Editing a nanobody against YfcL

The target is the YfcL protein from Moritella, or possibly one domain of it. The site is a mostly helical surface that combines acidic side chains with a patch of aliphatic and aromatic ones.

Target sequence: MSKATYQSKLMEKLDGFVEQGTSDQLFAAEYLHSHVIFATAKCENIGKIYPHDIKFQVVHSLRDALVANELTPRKQELVLSMWDAINNH

The binder is a nanobody of 120 residues, with this starting sequence: ELQLVESGGGLVQAGGSLTVSCAASGRTFRTRYMGWSRQAPGKERELVAGINRLDFTLYADTVKGRFTISRDNAKNTLYLQMNSLKPEDTAMYYCAAVVQLSRGVYETYWGQGTQVTVSG

Folding the sequences together gives this model.
Amino acid sequence: MSKATYQSKLMEKLDGFVEQGTSDQLFAAEYLHSHVIFATAKCENIGKIYPHDIKFQVVHSLRDALVANELTPRKQELVLSMWDAINNH
Amino acid sequence: ELQLVESGGGLVQAGGSLTVSCAASGRTFRTRYMGWSRQAPGKERELVAGINRLDFTLYADTVKGRFTISRDNAKNTLYLQMNSLKPEDTAMYYCAAVVQLSRGVYETYWGQGTQVTVSG
Repeated sequence: MSKATYQSKLMEKLDGFVEQGTSDQLFAAEYLHSHVIFATAKCENIGKIYPHDIKFQVVHSLRDALVANELTPRKQELVLSMWDAINNH
Repeated sequence: ELQLVESGGGLVQAGGSLTVSCAASGRTFRTRYMGWSRQAPGKERELVAGINRLDFTLYADTVKGRFTISRDNAKNTLYLQMNSLKPEDTAMYYCAAVVQLSRGVYETYWGQGTQVTVSG
């Protein structure tokens, strides 16, 4: 699977939650949108073009946000659960 | 059509501060993410900072703690406050907006850039 196809599949799933989700799902989807966009741009800048590169960068940036206490524990769980769901089909 | 115009660049001494701005006009709805990238001569464009509709921010490691991205939705303006500037921050700074065209389909719009030069 190419980088463009992987990113597009993730974004499509997240847009579904934005369009037809609860307020919690909207929050988690918007939060993950940012991380996916940022991770993809970062991977492009360093010539890493495979899905596992993008995945690694998203996980890295999410862990940084957790360490910085950016989210409450409840919101962290929502975000991480949604991340797992959109990656695992 | 979405148009992005950067301003506020200039010459500043190392250790100094500078704010660059990006005015957005035209079709600004459905913008999901805005950000700043920079490009120094002979280097590839580097993503610097980004902000989403909920004001969540992300930064490149090279600028964390020194740069702050923000926006004023009433003015459709994006800002980058740059503190503790270093000569290696010298670059053309470009504003970018990521617009949702349809479910899962996104397009990136770029401004013309504003030059930041850090001497010293």

Residues are numbered sequentially along each chain, without an antibody numbering scheme. Every structure and binding outcome here is a computed prediction, and none has been tested by experiment.

On the target, the acidic part of the site includes E12, D15, E19 and E30. The helix carrying E30 also presents Y31, H33, S34, H35, I37 and F38, while E70 lies in a loop. Each mutant is compared with the working design, meaning the best one so far, and an edit is carried forward only if it improves on that design.

The edit R103->H, in the binder's CDR3, seems inconsequential for predicted binding. The arginine forms a salt bridge with target E19, hydrogen bonds to the backbone of E12, and rests against E12 and D15. Histidine reaches the same partners, with a hydrogen bond replacing the salt bridge, so a full positive charge may be unnecessary here. A backbone hydrogen bond from binder R45 to target N45 also drops out. The working design keeps R103.

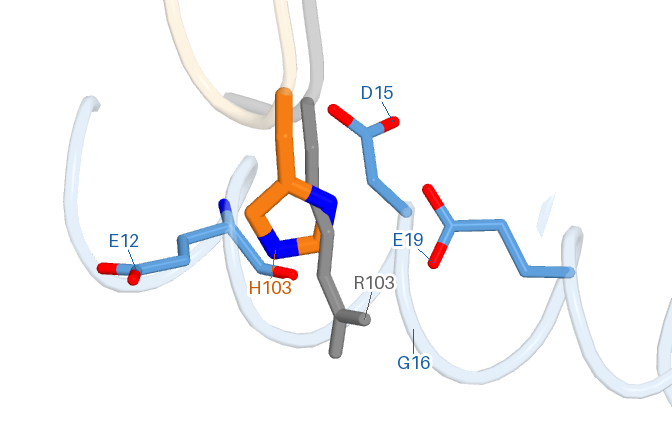
R103->H beside target E12, D15 and E19, with the old side chain in gray, the new one in orange and target residues in blue. In every panel, a dashed line is a polar contact in that particular model; the discussion ignores those that don't recur across predictions.

If the binder is edited by N52->L in CDR2, it is expected to bind less strongly. The asparagine makes two hydrogen bonds, to target S34 and to the backbone of E30. Leucine leans on S34, but its side chain can form neither bond, and binder Y33 loses its own contact with S34. A branched, greasy group probably suits this polar spot poorly, and the edit is dropped.

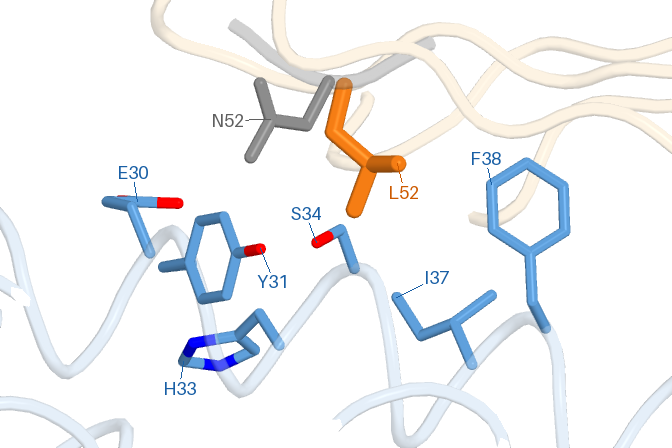
N52->L among target residues including E30, H33 and S34.

Next is N52->S, probably indistinguishable from the working design in predicted affinity. Serine also gives up both hydrogen bonds and only grazes target S34. That suggests leucine's penalty comes from its shape or nonpolar character, since losing the bonds alone has no clear cost. N52 stays.

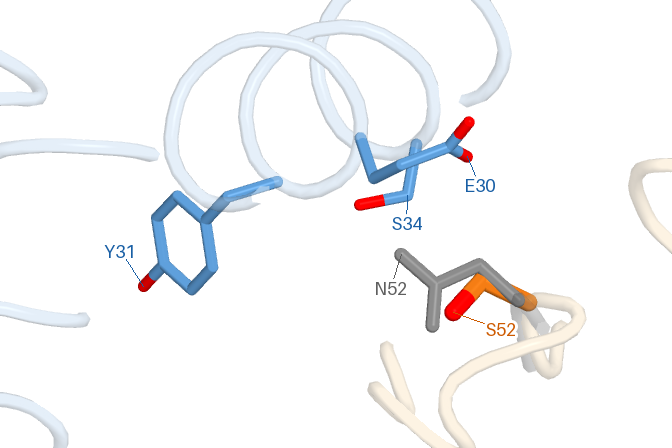
N52->S with target E30, Y31 and S34.

When you put Y59->F into CDR2, predicted affinity holds. The edit removes a hydroxyl from a ring that has only marginal contact with target F38, and phenylalanine is just as peripheral. The hydroxyl appears to do little for the interface, and the working design is unchanged.

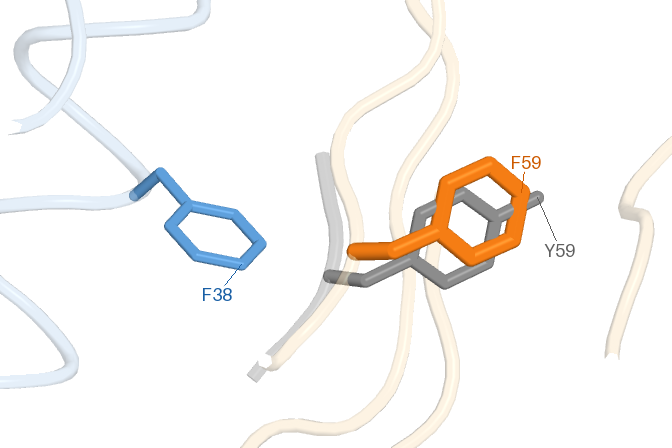
Y59->F near target F38.

Placed in the working design, N52->H appears to make no difference to computed binding. Histidine keeps the hydrogen bond to the backbone of target E30, adds another to that residue, and lies against E30 and S34. The hydrogen bond to S34 goes, as does the one from binder R45 to target N45. A larger side chain can evidently fit here, perhaps because this one is polar, but it is not adopted.

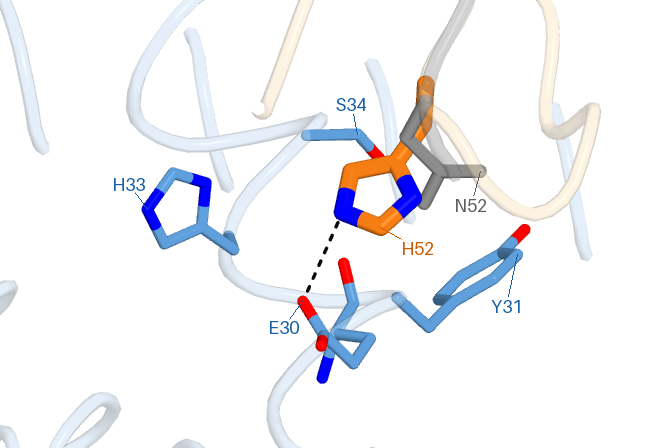
N52->H with target E30, Y31, H33 and S34.

With Y59->K, the binder is predicted to hold the target just as strongly. Trading an aromatic ring for a flexible, positive chain is a big chemical change, yet lysine, like tyrosine, only brushes target F38. It finds no acidic partner on the target, and Y59 remains.

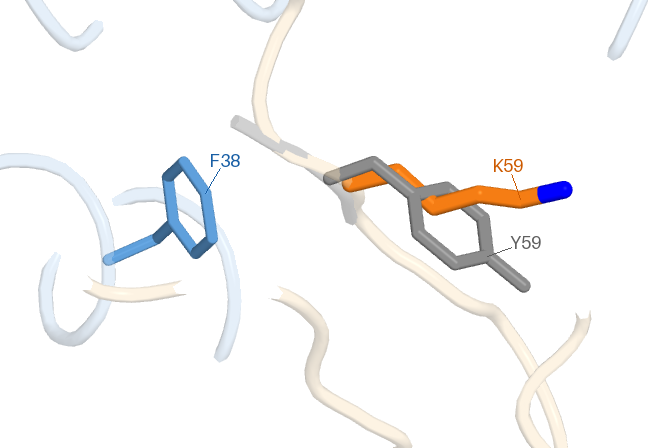
Y59->K near target F38.

The CDR2 edit F56->Y is predicted to bind more tightly than the working design. Phenylalanine sits against the rings of target F27 and Y31. Tyrosine leaves F27, contacts Y31, S34, H35 and E70, and hydrogen bonds to Y31, H35 and E70. The likely advantage is that it keeps an aromatic surface while offering a hydroxyl to the polar groups around it. The gain comes despite two losses elsewhere, the bond from binder R45 to target N45 and the contact of binder V98 with target I37. Y56 joins the working design.

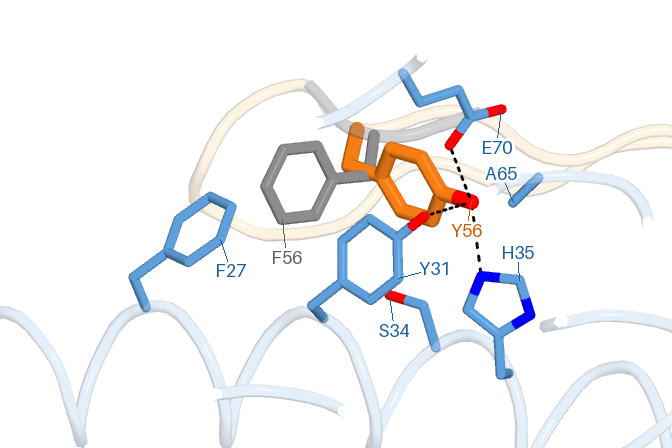
F56->Y among target F27, Y31, S34, H35 and E70.

Adding G50->E to CDR2 of this new working design leaves modelled affinity level. Glycine hardly reaches target F38, whereas glutamate lies against both I37 and F38, and binder Y33 picks up a contact with target H33. The cost of placing a charge beside hydrophobic residues may cancel the extra packing. G50 stays.

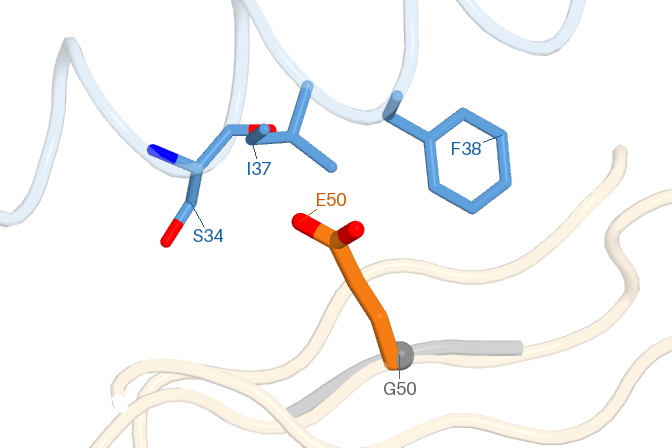
G50->E with target S34, I37 and F38.

It seems that L58->Q, also in CDR2, is favorable to predicted binding. Leucine touches target S34, H35 and F38, and glutamine keeps only S34 and F38. Binder R45 regains its backbone hydrogen bond to target N45, while binder Y56 loses its bond to target Y31. These contacts do not clearly explain the improvement, though an amide may be more comfortable than leucine on a partly polar surface. The working design now carries F56->Y/L58->Q.

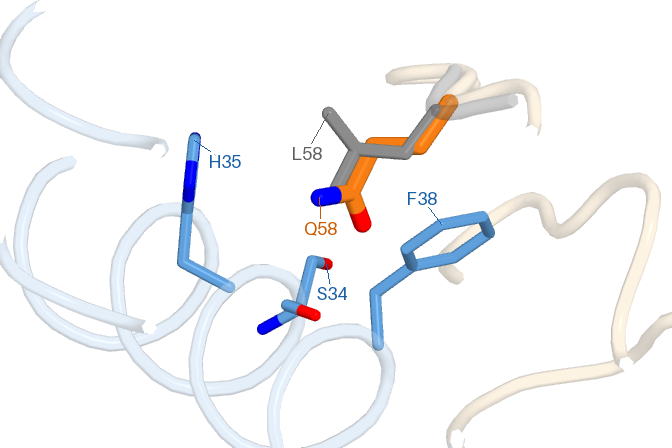
L58->Q with target S34, H35 and F38.

If CDR3 is edited by G104->P, the binder is expected to bind less strongly. Glycine uses its backbone to hydrogen bond with target D15. Proline has no backbone NH to donate, and that bond gives way to a simple contact with E12. Nearby, binder R103 shifts its packing from target E12 to D15, and binder Y106 stops resting on target H33. The lost bond and a stiffer loop are both plausible causes. The edit is discarded.

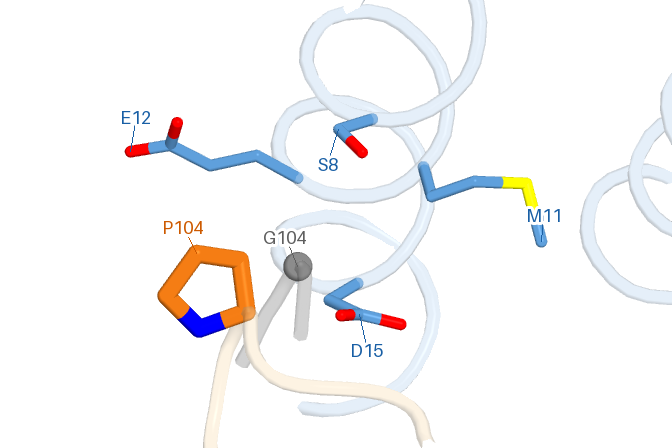
G104->P with target S8, M11, E12 and D15.

R103->H comes up again, now alongside Y56 and Q58, and its predicted affinity is about that of the working design. Histidine preserves the contacts with target E12, adds one with D15, and again turns the E19 salt bridge into a hydrogen bond. Either polar side chain seems to serve this acidic patch, and arginine is retained.

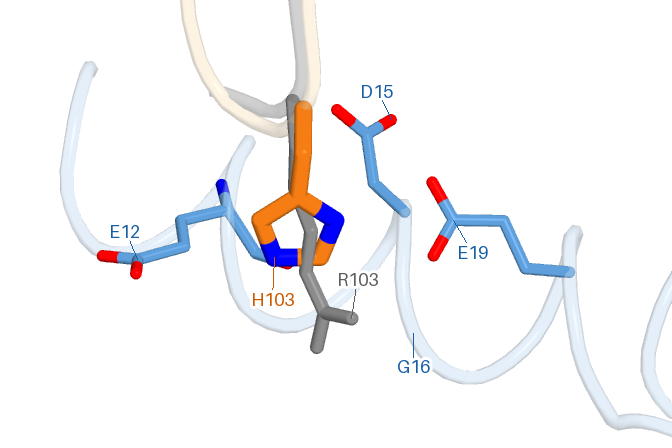
R103->H with target E12, D15, G16 and E19.

When you put V98->G into CDR3, computed affinity falls. In the current working design, valine is back against target I37, pairing two branched hydrophobic side chains. Glycine has no lasting contact with the target, and binder Q58 also loses touch with target S34. Removing the side chain probably leaves a gap and may loosen the loop, so V98 stays.

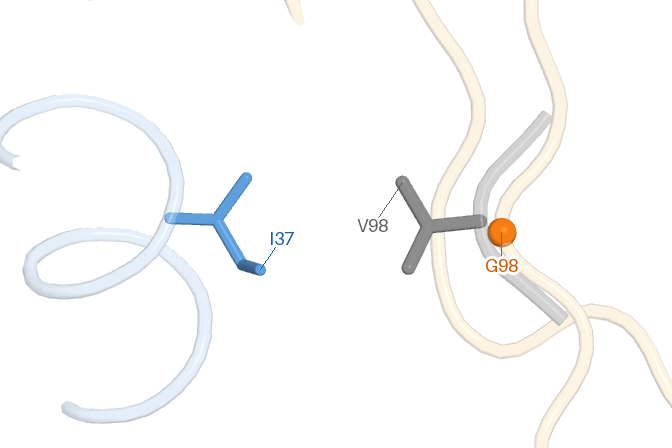
V98->G beside target I37.

The Y59->I mutant looks neutral for predicted binding. Isoleucine skims target F38 just as tyrosine does. With aromatic, charged and aliphatic residues all behaving alike, this position appears to lie outside the functional part of the interface. The edit is not kept.

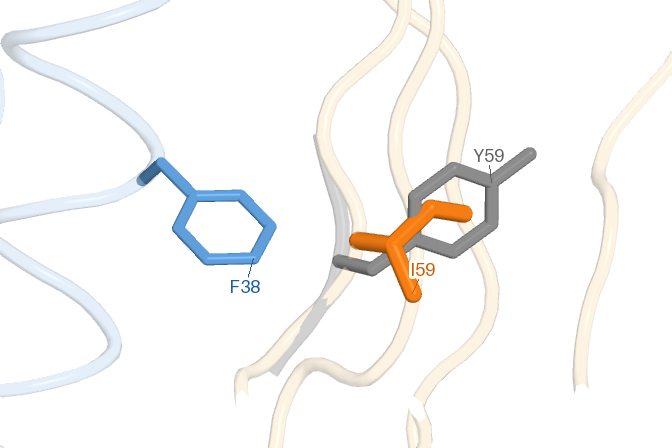
Y59->I near target F38.

With Y33->D in CDR1, the binder is predicted to bind far less strongly. The tyrosine covers target S34 and I37, while the short aspartate reaches only S34. The change spreads into CDR2, where binder Y56 loses its packing with target S34 and H35 and its hydrogen bond to H35. New contacts, including a hydrogen bond from binder Q58 to the backbone of target S34, do not compensate. Uncovering I37 and bringing a negative charge to an acidic site may both contribute. The working design keeps Y33.

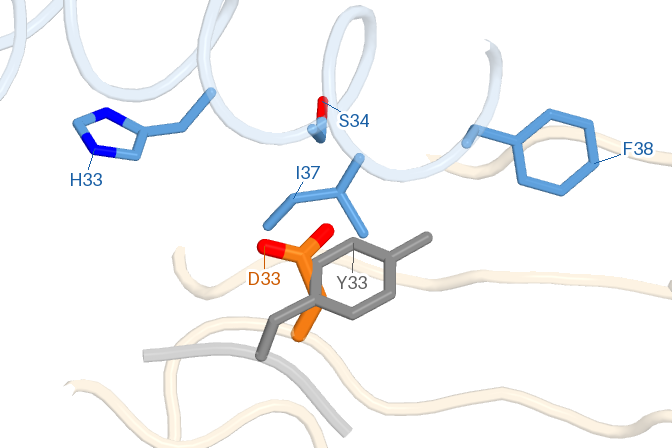
Y33->D with target H33, S34, I37 and F38.

G104->V comes out much looser than the working design in the predictions. Like proline, valine touches target E12 and loses the backbone hydrogen bond to D15. Binder R103 also loses both its packing and its hydrogen bond with target E12, and binder Y106 no longer packs against target D15. Valine does have a backbone NH, so the two mutants together suggest that the loop needs glycine's small size or conformational freedom to approach the helix. G104 stays.

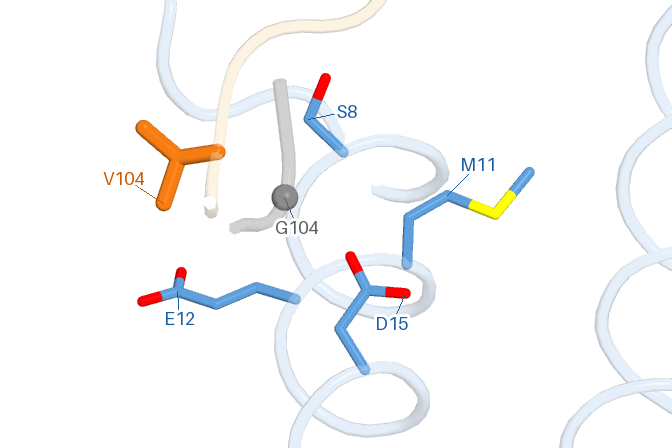
G104->V with target S8, M11, E12 and D15.

Put V98->F into the binder, and predicted affinity holds. Phenylalanine maintains the contact with target I37. Elsewhere, binder L54 gains a contact with target F27, and binder R53 loses its packing against target E30. Set beside the glycine mutant, this suggests that position 98 needs a hydrophobic group against I37 but gains nothing from extra bulk. Valine is retained.

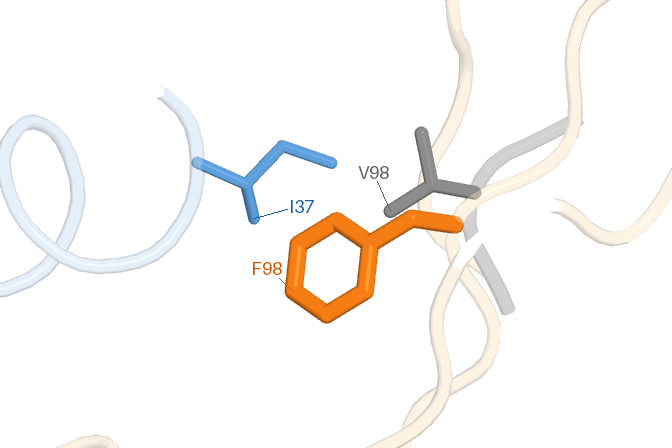
V98->F beside target I37.

Repeated in the current working design, Y59->F again seems inconsequential for modelled binding. Either ring scarcely meets target F38. Several CDR2 contacts rearrange, including the loss of hydrogen bonds from binder N52 to the target E30 backbone and from binder Y56 to target H35. The level outcome suggests that neither bond is indispensable. Y59 remains.

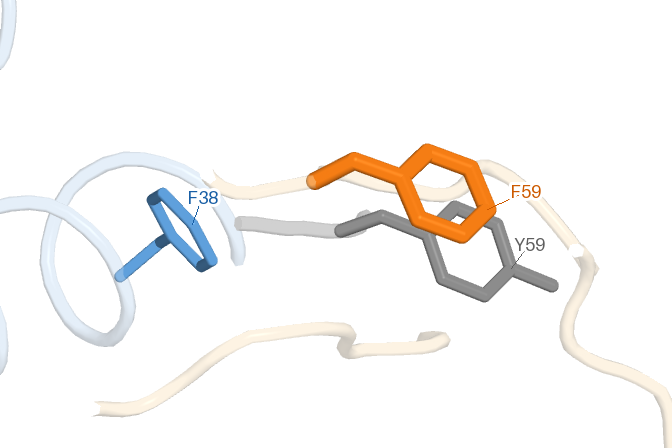
Y59->F shown with target F38.

If the binder is edited by Q58->T, it is expected to bind less strongly. Glutamine spans target S34 and F38, while the shorter, branched threonine reaches only F38. Binder Y56 recovers its hydrogen bond to target Y31, but that does not rescue the mutant. Since leucine has the reach and threonine the polarity, glutamine may do better than both by combining the two. Q58 is kept.

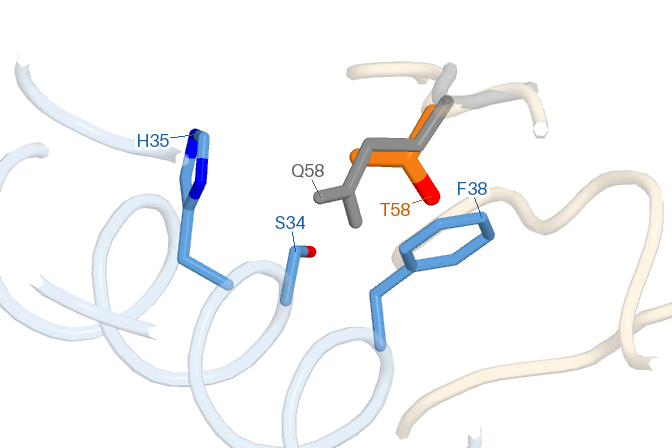
Q58->T with target S34, H35 and F38.

The best design overall is F56->Y/L58->Q. It is predicted to bind far better than the starting nanobody, and its interface is modelled with confidence.

Final sequence: ELQLVESGGGLVQAGGSLTVSCAASGRTFRTRYMGWSRQAPGKERELVAGINRLDYTQYADTVKGRFTISRDNAKNTLYLQMNSLKPEDTAMYYCAAVVQLSRGVYETYWGQGTQVTVSG

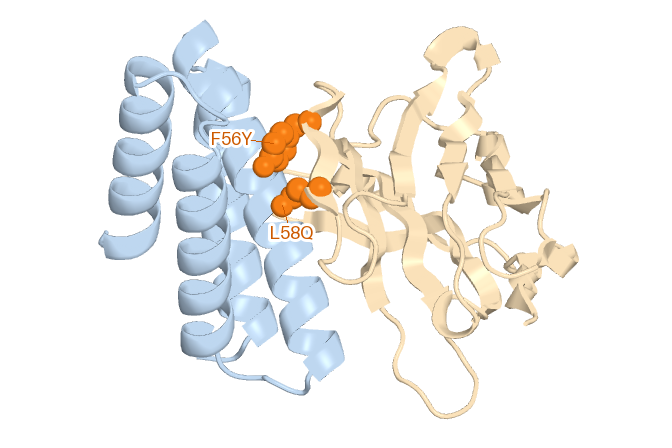
The whole final complex, with the target in pale blue, the binder in pale orange and the side chains changed by F56->Y/L58->Q as orange spheres.

The predictions favor a binder that meets the target's Y31 to F38 stretch with side chains that offer both packing surface and a polar tip. In CDR2, that means tyrosine at 56, with its hydroxyl near target H35 and E70, and glutamine at 58, long enough to span S34 and F38. They also favor keeping target I37 covered, by the ring of binder Y33 and a hydrophobic residue such as valine or phenylalanine at 98.

Against the acidic patch, the predictions favor glycine at binder position 104, with its backbone bonded to target D15, and accept either arginine or histidine at 103. Binder R32, R53, Q100 and Y106 also engage target D15 or E30, though no edit tests their importance. Position 52 tolerates polar side chains of different sizes, while the edits at 50 and 59 bring no gain. The changes to avoid are aspartate at 33 and valine at 104 above all, followed by proline at 104, glycine at 98, leucine at 52 and threonine at 58.